A minibinder against a DUF1902 protein, mutation by mutation

Our target is a DUF1902 domain-containing protein from Alphaproteobacteria. The site spans strands, helices and loops, and mixes many acidic side chains with small and hydrophobic ones.

Here is the target: MGSLKSRRKSFTFNERTLEIRVVFDDDAEWTTWVYEDGHRLAAVASIEHETVVEGLTQGNDVIGDLIEASVSDVLAGDVELPPRKVS

And here is our starting binder, 86 residues long: ERRRREEELRRRRQRRRVLIWVRRMLRFLQRRLERLRRRGASKEALREAANRRYARHAPLLAGFDPYFRERARRLFLEWLERFLSQ

Modelled complex:
Amino acid sequence: MGSLKSRRKSFTFNERTLEIRVVFDDDAEWTTWVYEDGHRLAAVASIEHETVVEGLTQGNDVIGDLIEASVSDVLAGDVELPPRKVS
Amino acid sequence: ERRRREEELRRRRQRRRVLIWVRRMLRFLQRRLERLRRRGASKEALREAANRRYARHAPLLAGFDPYFRERARRLFLEWLERFLSQ
Repeated sequence: MGSLKSRRKSFTFNERTLEIRVVFDDDAEWTTWVYEDGHRLAAVASIEHETVVEGLTQGNDVIGDLIEASVSDVLAGDVELPPRKVS
Repeated sequence: ERRRREEELRRRRQRRRVLIWVRRMLRFLQRRLERLRRRGASKEALREAANRRYARHAPLLAGFDPYFRERARRLFLEWLERFLSQ
């Protein structure tokens, strides 16, 4: 379980290098967030911790599936991102 | 007896969890669809965006009994038709 919080997946979208990370909160919920250069940009999706645990008993990697679905959401243009700062 | 009771409790938990999953998924979807609507998206474009997002996330329900997976799909479709009728 500790390594689940370190799970992340990097990808490229519209020439931006982005990363999906998962955050566990006090309401027993996992939320995926889009990051860019260490800055948190947008929440994408969430799932209840008990569903993750139940998935483990069934051999399902629910966090991994949430991350993949979240990457797909961003690639589809379904997540609003702030304009990239160009220096 | 023990096995039957344990399965009954598991199904009760799945009923609750599928409703929570749908509510949370719809919260994210509603924000997306409201933004698209403000930008002039047609009802057909909104429906397609909604269906695409549901399809991307529906595999997360793989561990639920088929009954609860179908219930989630029905709740989504009913919510979507109400949203589009506004």

Every structure and binding outcome here is predicted, and none is measured. Each mutant is made from the best design so far, the current lead. Residues belong to the binder unless I call them the target's.

We begin in a binder loop. If F64R is made, the binder is predicted to bind worse. Phenylalanine rests against the target's T51, whereas arginine forms a salt bridge with target E54. Meanwhile R16 loses its bridges to target E48 and E50, so the new charge pair may cost more than it brings.

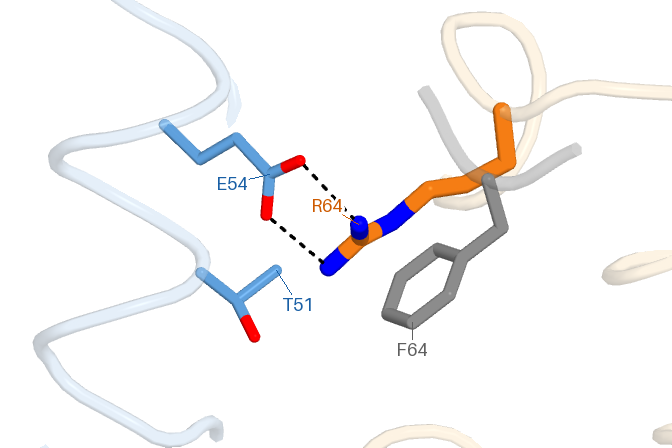
F64R beside target T51 and E54, with the old side chain gray, the new one orange and target residues blue. Dashes in these pictures mark polar contacts in a single prediction; the text counts only contacts that most of the models share.

The F28H variant, set against the current lead, is a weaker binder in the prediction. From the first helix, phenylalanine covers the target's strand residues A43, V44 and A45. Histidine makes no lasting contact, which suggests this patch prefers a nonpolar ring.

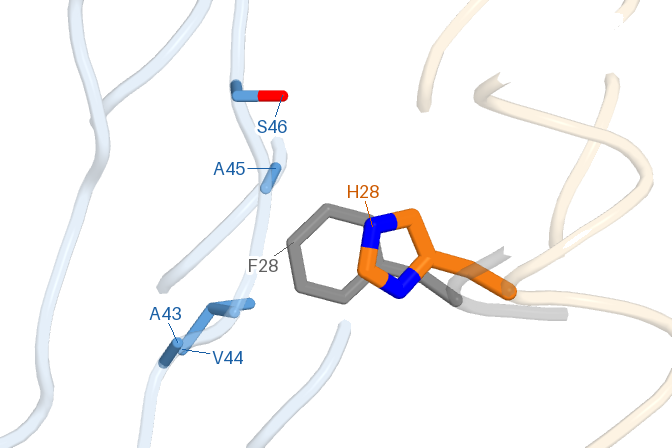
F28H with target A43, V44, A45 and S46.

For H57R, in the second helix, the prediction is far worse binding. Histidine fits against target A69 and D73 and hydrogen-bonds to the latter. With arginine, the binder cannot be placed reliably. Despite its complementary charge, it may be too long for this spot.

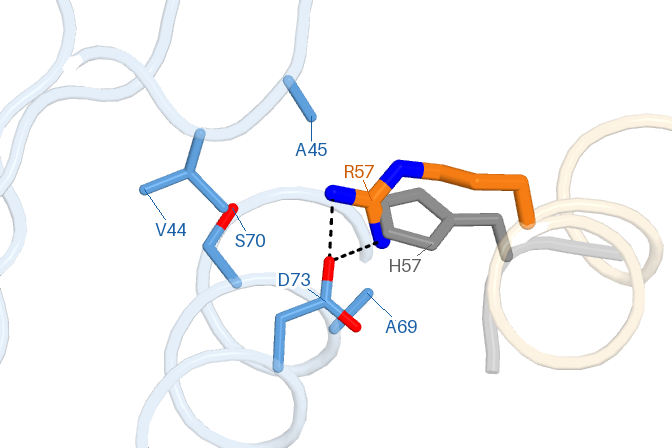
H57R among target V44, A45, A69, S70 and D73.

If we make F28P, we expect worse binding. The ring's packing against target A43, V44 and A45 disappears, and proline offers nothing steady in return. Lacking a backbone amide hydrogen, it may also strain the helix.

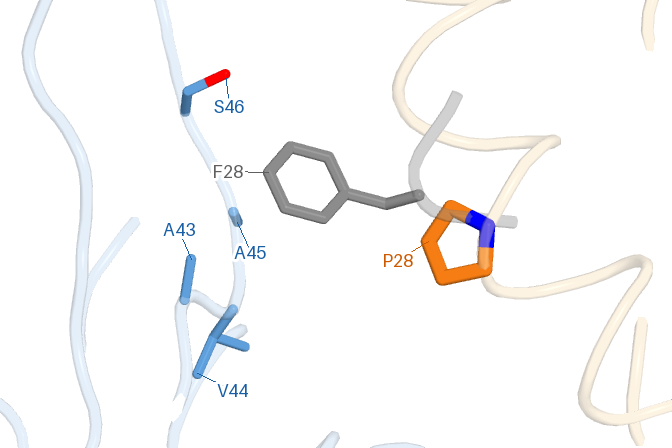
F28P beside target residues A43 through S46.

Compared with the current lead, H57I is modelled as a far weaker binder. No dependable binding arrangement emerges. Isoleucine cannot reproduce the hydrogen bond to target D73, and taken with the arginine result, this suggests that both histidine's shape and its polarity matter.

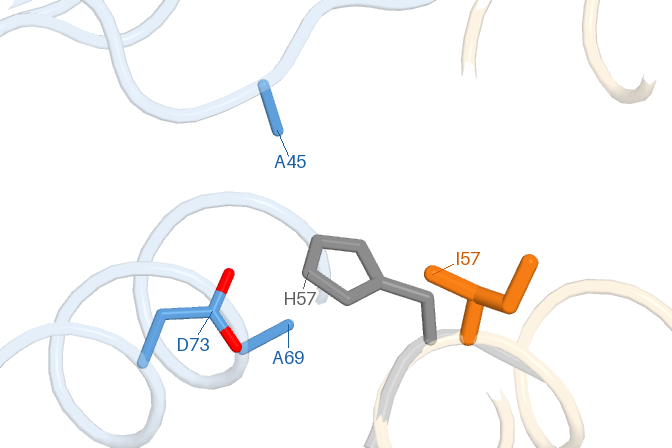
H57I laid onto the earlier design's pose, with target A45, A69 and D73.

Next is R17H, in the first helix: a far worse binder, by prediction. Arginine forms salt bridges with target E50 and E54. Histidine still touches both but bridges neither, and L60 loses contact with target I47. Those losses may contribute, though we cannot say that charge is the cause.

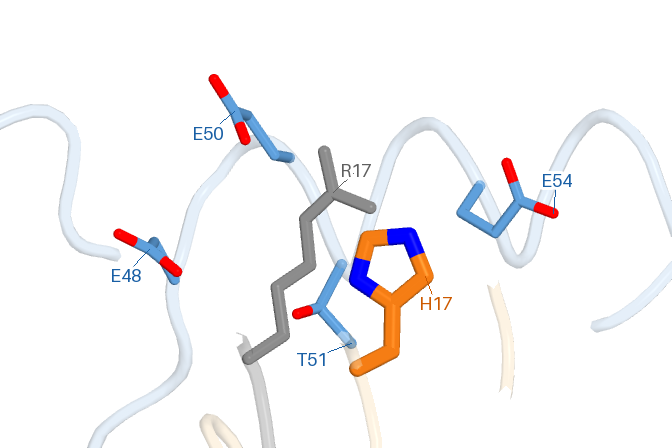
R17H with target E48, E50, T51 and E54.

If R32Q is made, predicted binding improves. This first-helix arginine pairs with target D78 and hydrogen-bonds to the backbone of target G77. Glutamine keeps to target D78, through packing and a hydrogen bond, while R53 gains packing on target D73 and a bond to the target's D78 backbone. Perhaps the smaller, neutral residue lets R53 settle in. We carry R32Q forward.

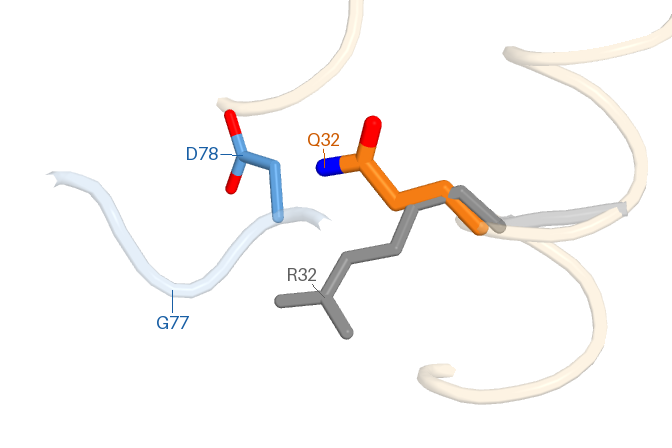
R32Q beside target G77 and D78.

The R24P variant, set against this new lead, is computed to bind more weakly. Arginine's salt bridge to target E29 gives way to proline's contacts with target S46 and E48. R27 takes over the bridge, but R53 loses its recent gains. Proline plausibly disturbs the first helix.

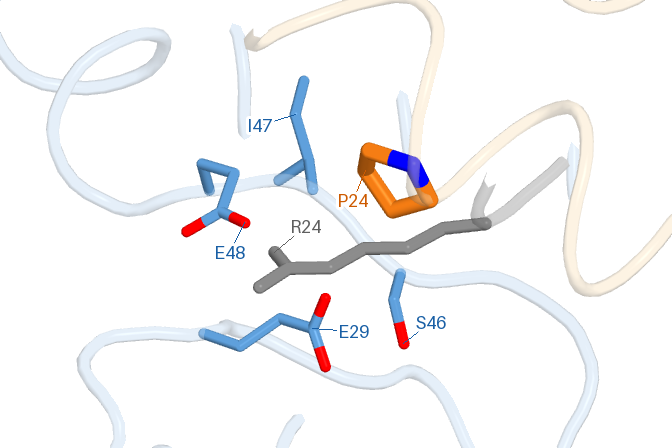
R24P with target E29, S46, I47 and E48.

For R17L/L60V, the prediction is a better binder. Leucine lies against target E50 and E54 without salt bridges, so position 17 need not be charged. Histidine touches the same pair, so these contacts do not explain the difference between them. In the second helix, valine keeps target I47 and D65 and trades target L66 for V62. R13 gains a bridge to target E54, while Q32 and R53 lose their hydrogen bonds to target D78. Neither mutation can be credited alone, and both join R32Q in the current lead.

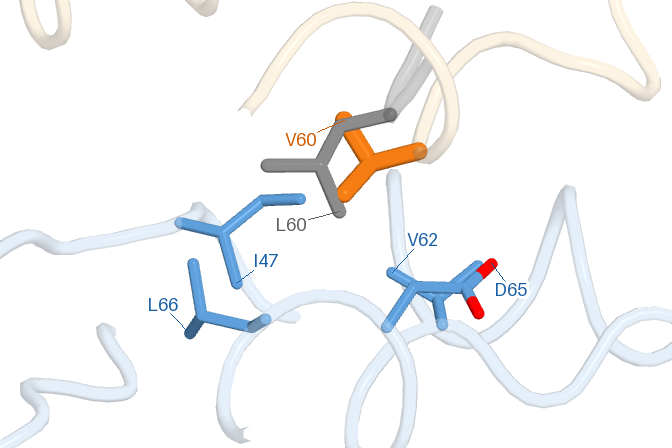
L60V among target I47, V62, D65 and L66.

If we make F28W/G63Q, binding is expected to be far worse. In the lead, F28 spans target A43 through S46, and the loop glycine only grazes target Q58 and N60. The mutant has no trustworthy placement. Tryptophan may be too bulky, or the loop may need glycine's flexibility.

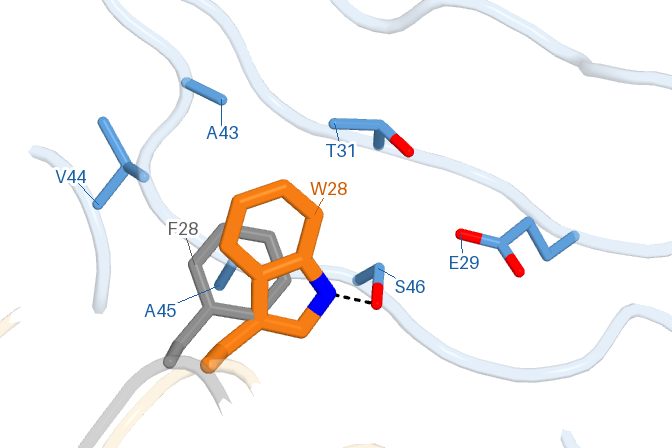
F28W with target E29, T31 and A43 through S46.

Against the current lead, R13E/L17N is a weaker predicted binder. Position 13, in the first helix, loses its bridge to target E54 and brings a negative charge near target E50. Asparagine only brushes the surface where leucine packed. Repulsion and lost packing could both contribute.

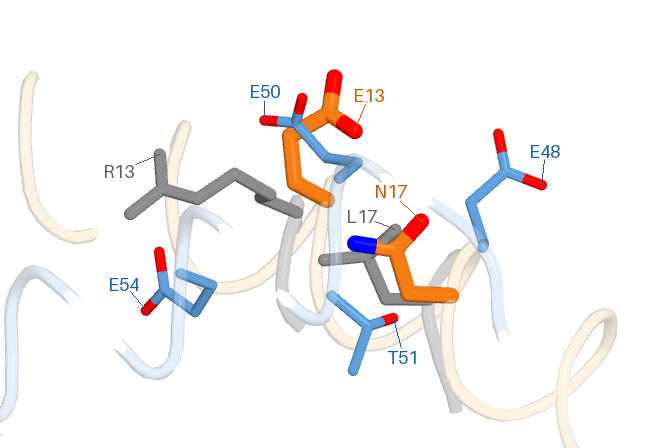
R13E/L17N beside target E48, E50, T51 and E54.

Now Q14Y/F28Q, both in the first helix: predicted to be worse. Tyrosine preserves the contacts with target E54 and adds a hydrogen bond to target Q58. Glutamine at 28, however, touches only target V44, and V60 loses target I47 and V62. Reduced hydrophobic contact seems the likelier cause, though it is not isolated.

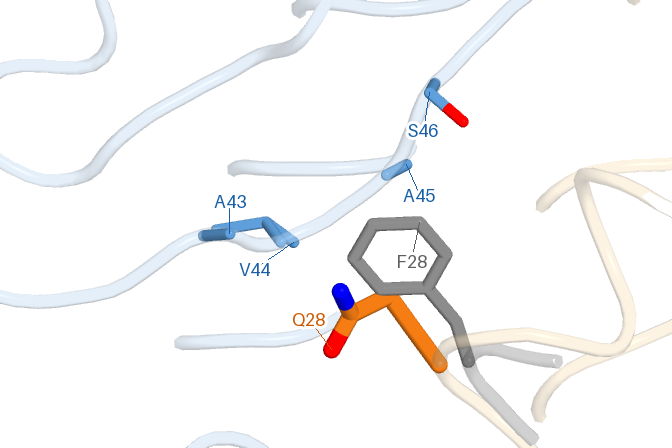
F28Q against target A43, V44, A45 and S46.

If R24P/F28H is made, modelled binding is worse. Proline exchanges target E29 and E48 for S46. This time histidine does lie against target V44 through S46, with hydrogen bonds to the V44 backbone and to S46. Each mutation has already fared worse alone, and these bonds do not rescue the pair.

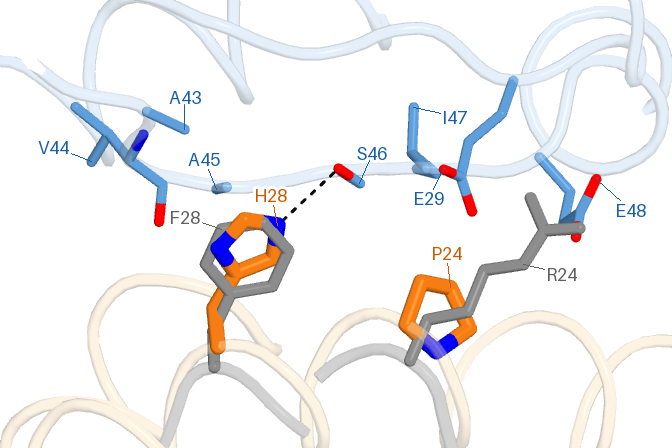
R24P/F28H with target E29 and A43 through E48.

The Q14K variant is predicted to be about equivalent to the current lead. A hydrogen bond and packing with target E54 become a salt bridge, apparently an even exchange. We keep glutamine.

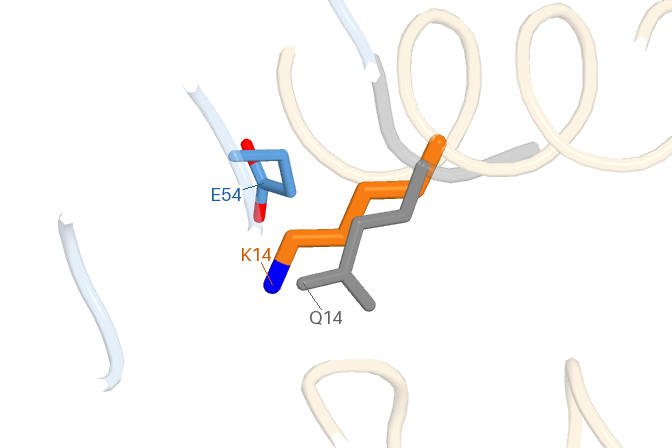
Q14K beside target E54.

For R24F/A62Y, the computed change is roughly neutral. Phenylalanine retains arginine's contacts with target E29 and E48 and adds target S46 and I47, while V60 loses target D65. In the loop, tyrosine skims target N60 just as alanine does. The broader contact at 24 brings no evident net gain, and neither mutation is kept.

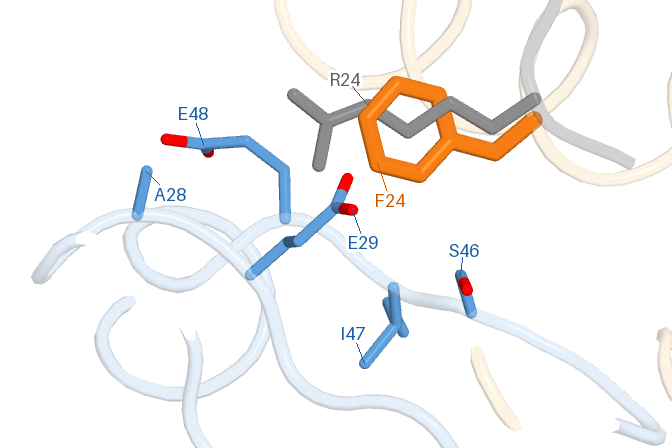
R24F with target A28, E29, S46, I47 and E48.

If we make R24P alone on the current lead, we expect worse binding. Proline touches target S46 in place of E29 and E48, and Q14, V60 and F64 each lose some packing. Such scattered losses would fit a distorted helix shifting the interface.

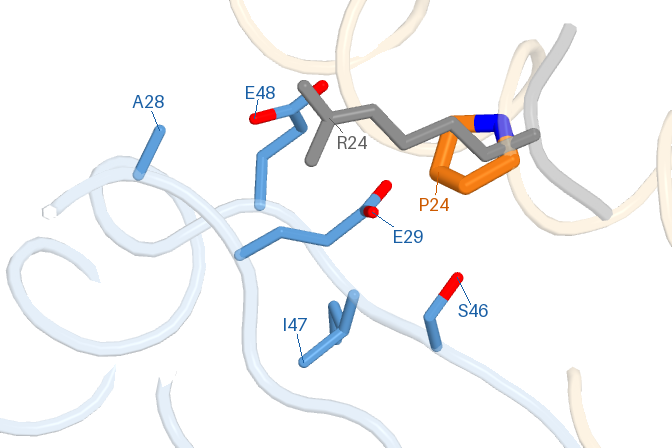
R24P with target A28, E29, S46, I47 and E48.

The A62S variant, beside the current lead, is modelled as an equivalent binder. Both side chains hardly reach target N60, so this position probably contributes little. Alanine stays.

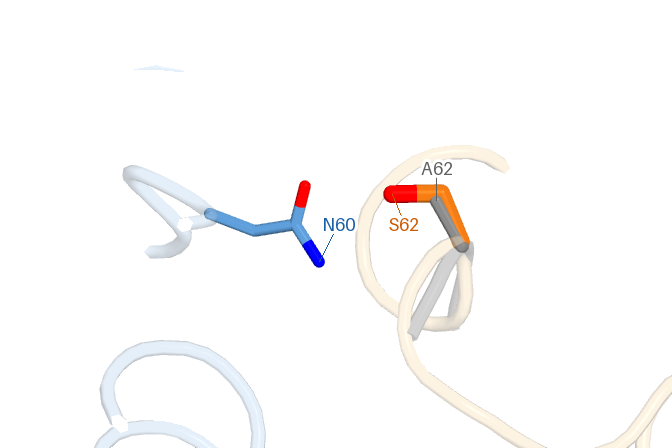
A62S near target N60.

Then I20K/R39N, both in the first helix: about neutral, by prediction. Lysine keeps isoleucine's packing against target E48 and adds a salt bridge, while asparagine gives up the bridge to target E80. The effects may cancel, or both may be small. The lead is unchanged.

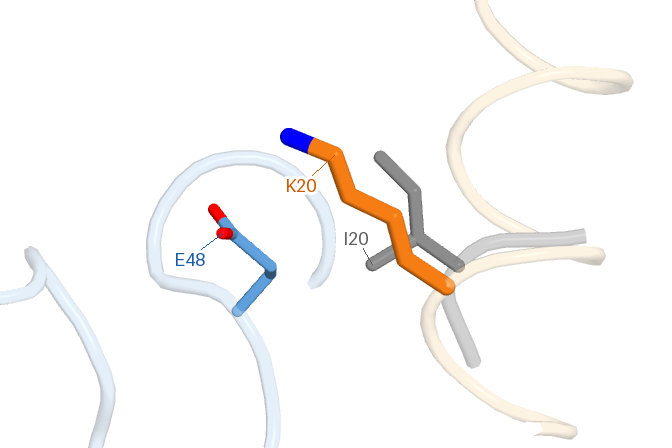
I20K beside target E48.

If R16L is made, the binder is predicted to bind far worse. This first-helix arginine pairs with target E50, whereas leucine finds no stable partner, and V60 also loses target V62. A positive charge here appears important for engaging the target's acidic helix.

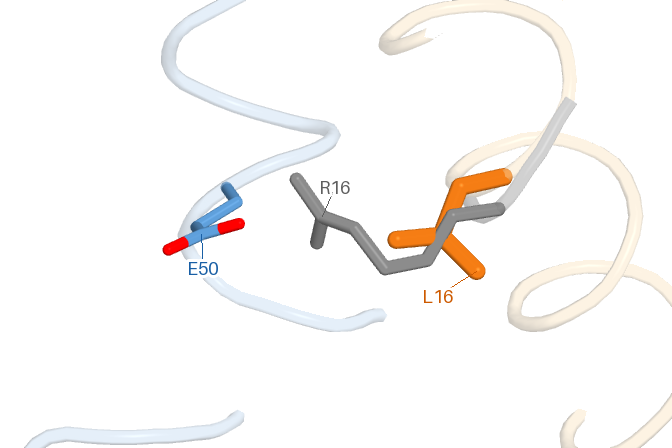
R16L beside target E50.

The best design overall carries R17L/R32Q/L60V and is predicted to bind better than the start, with a confidently modelled interface. Its sequence is: ERRRREEELRRRRQRRLVLIWVRRMLRFLQRQLERLRRRGASKEALREAANRRYARHAPVLAGFDPYFRERARRLFLEWLERFLSQ

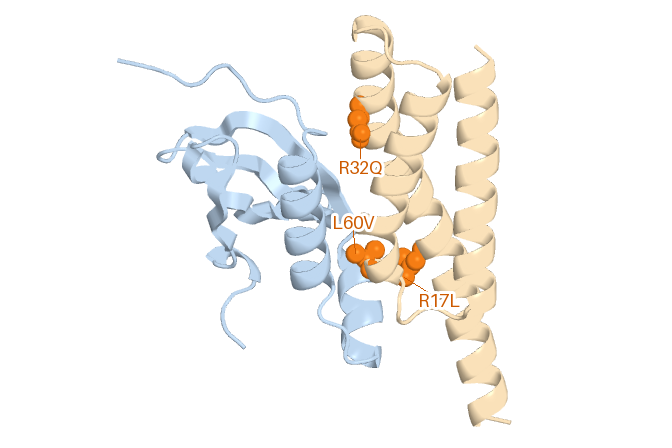
The final complex, with the target pale blue, the binder pale orange and the side chains of R17L/R32Q/L60V as orange spheres.

So what does this target want? The predictions favor a nonpolar center, with phenylalanine at 28 on the target's A43 to S46 strand, and W21 and V60 against target I47. They also favor histidine at 57, fitted against target A69 and bonded to target D73, and phenylalanine at 64 on target T51.

Around these, they favor positive side chains facing the target's acids, most clearly R16 with target E50. R13 pairs with target E54, and R53 and R56 with target D73, though none of these three is tested alone. Charge is not needed everywhere: glutamine is preferred at 32, and leucine at 17 does well together with valine at 60. Positions 14 and 62 look tolerant.

The predictions argue against proline at 24 or 28, polar replacements at 28, histidine at 17, arginine at 64, and giving up R16 or H57. Less certainly, since they come only in pairs, they also disfavor an acid at 13 with asparagine at 17, and added bulk at 28 and 63.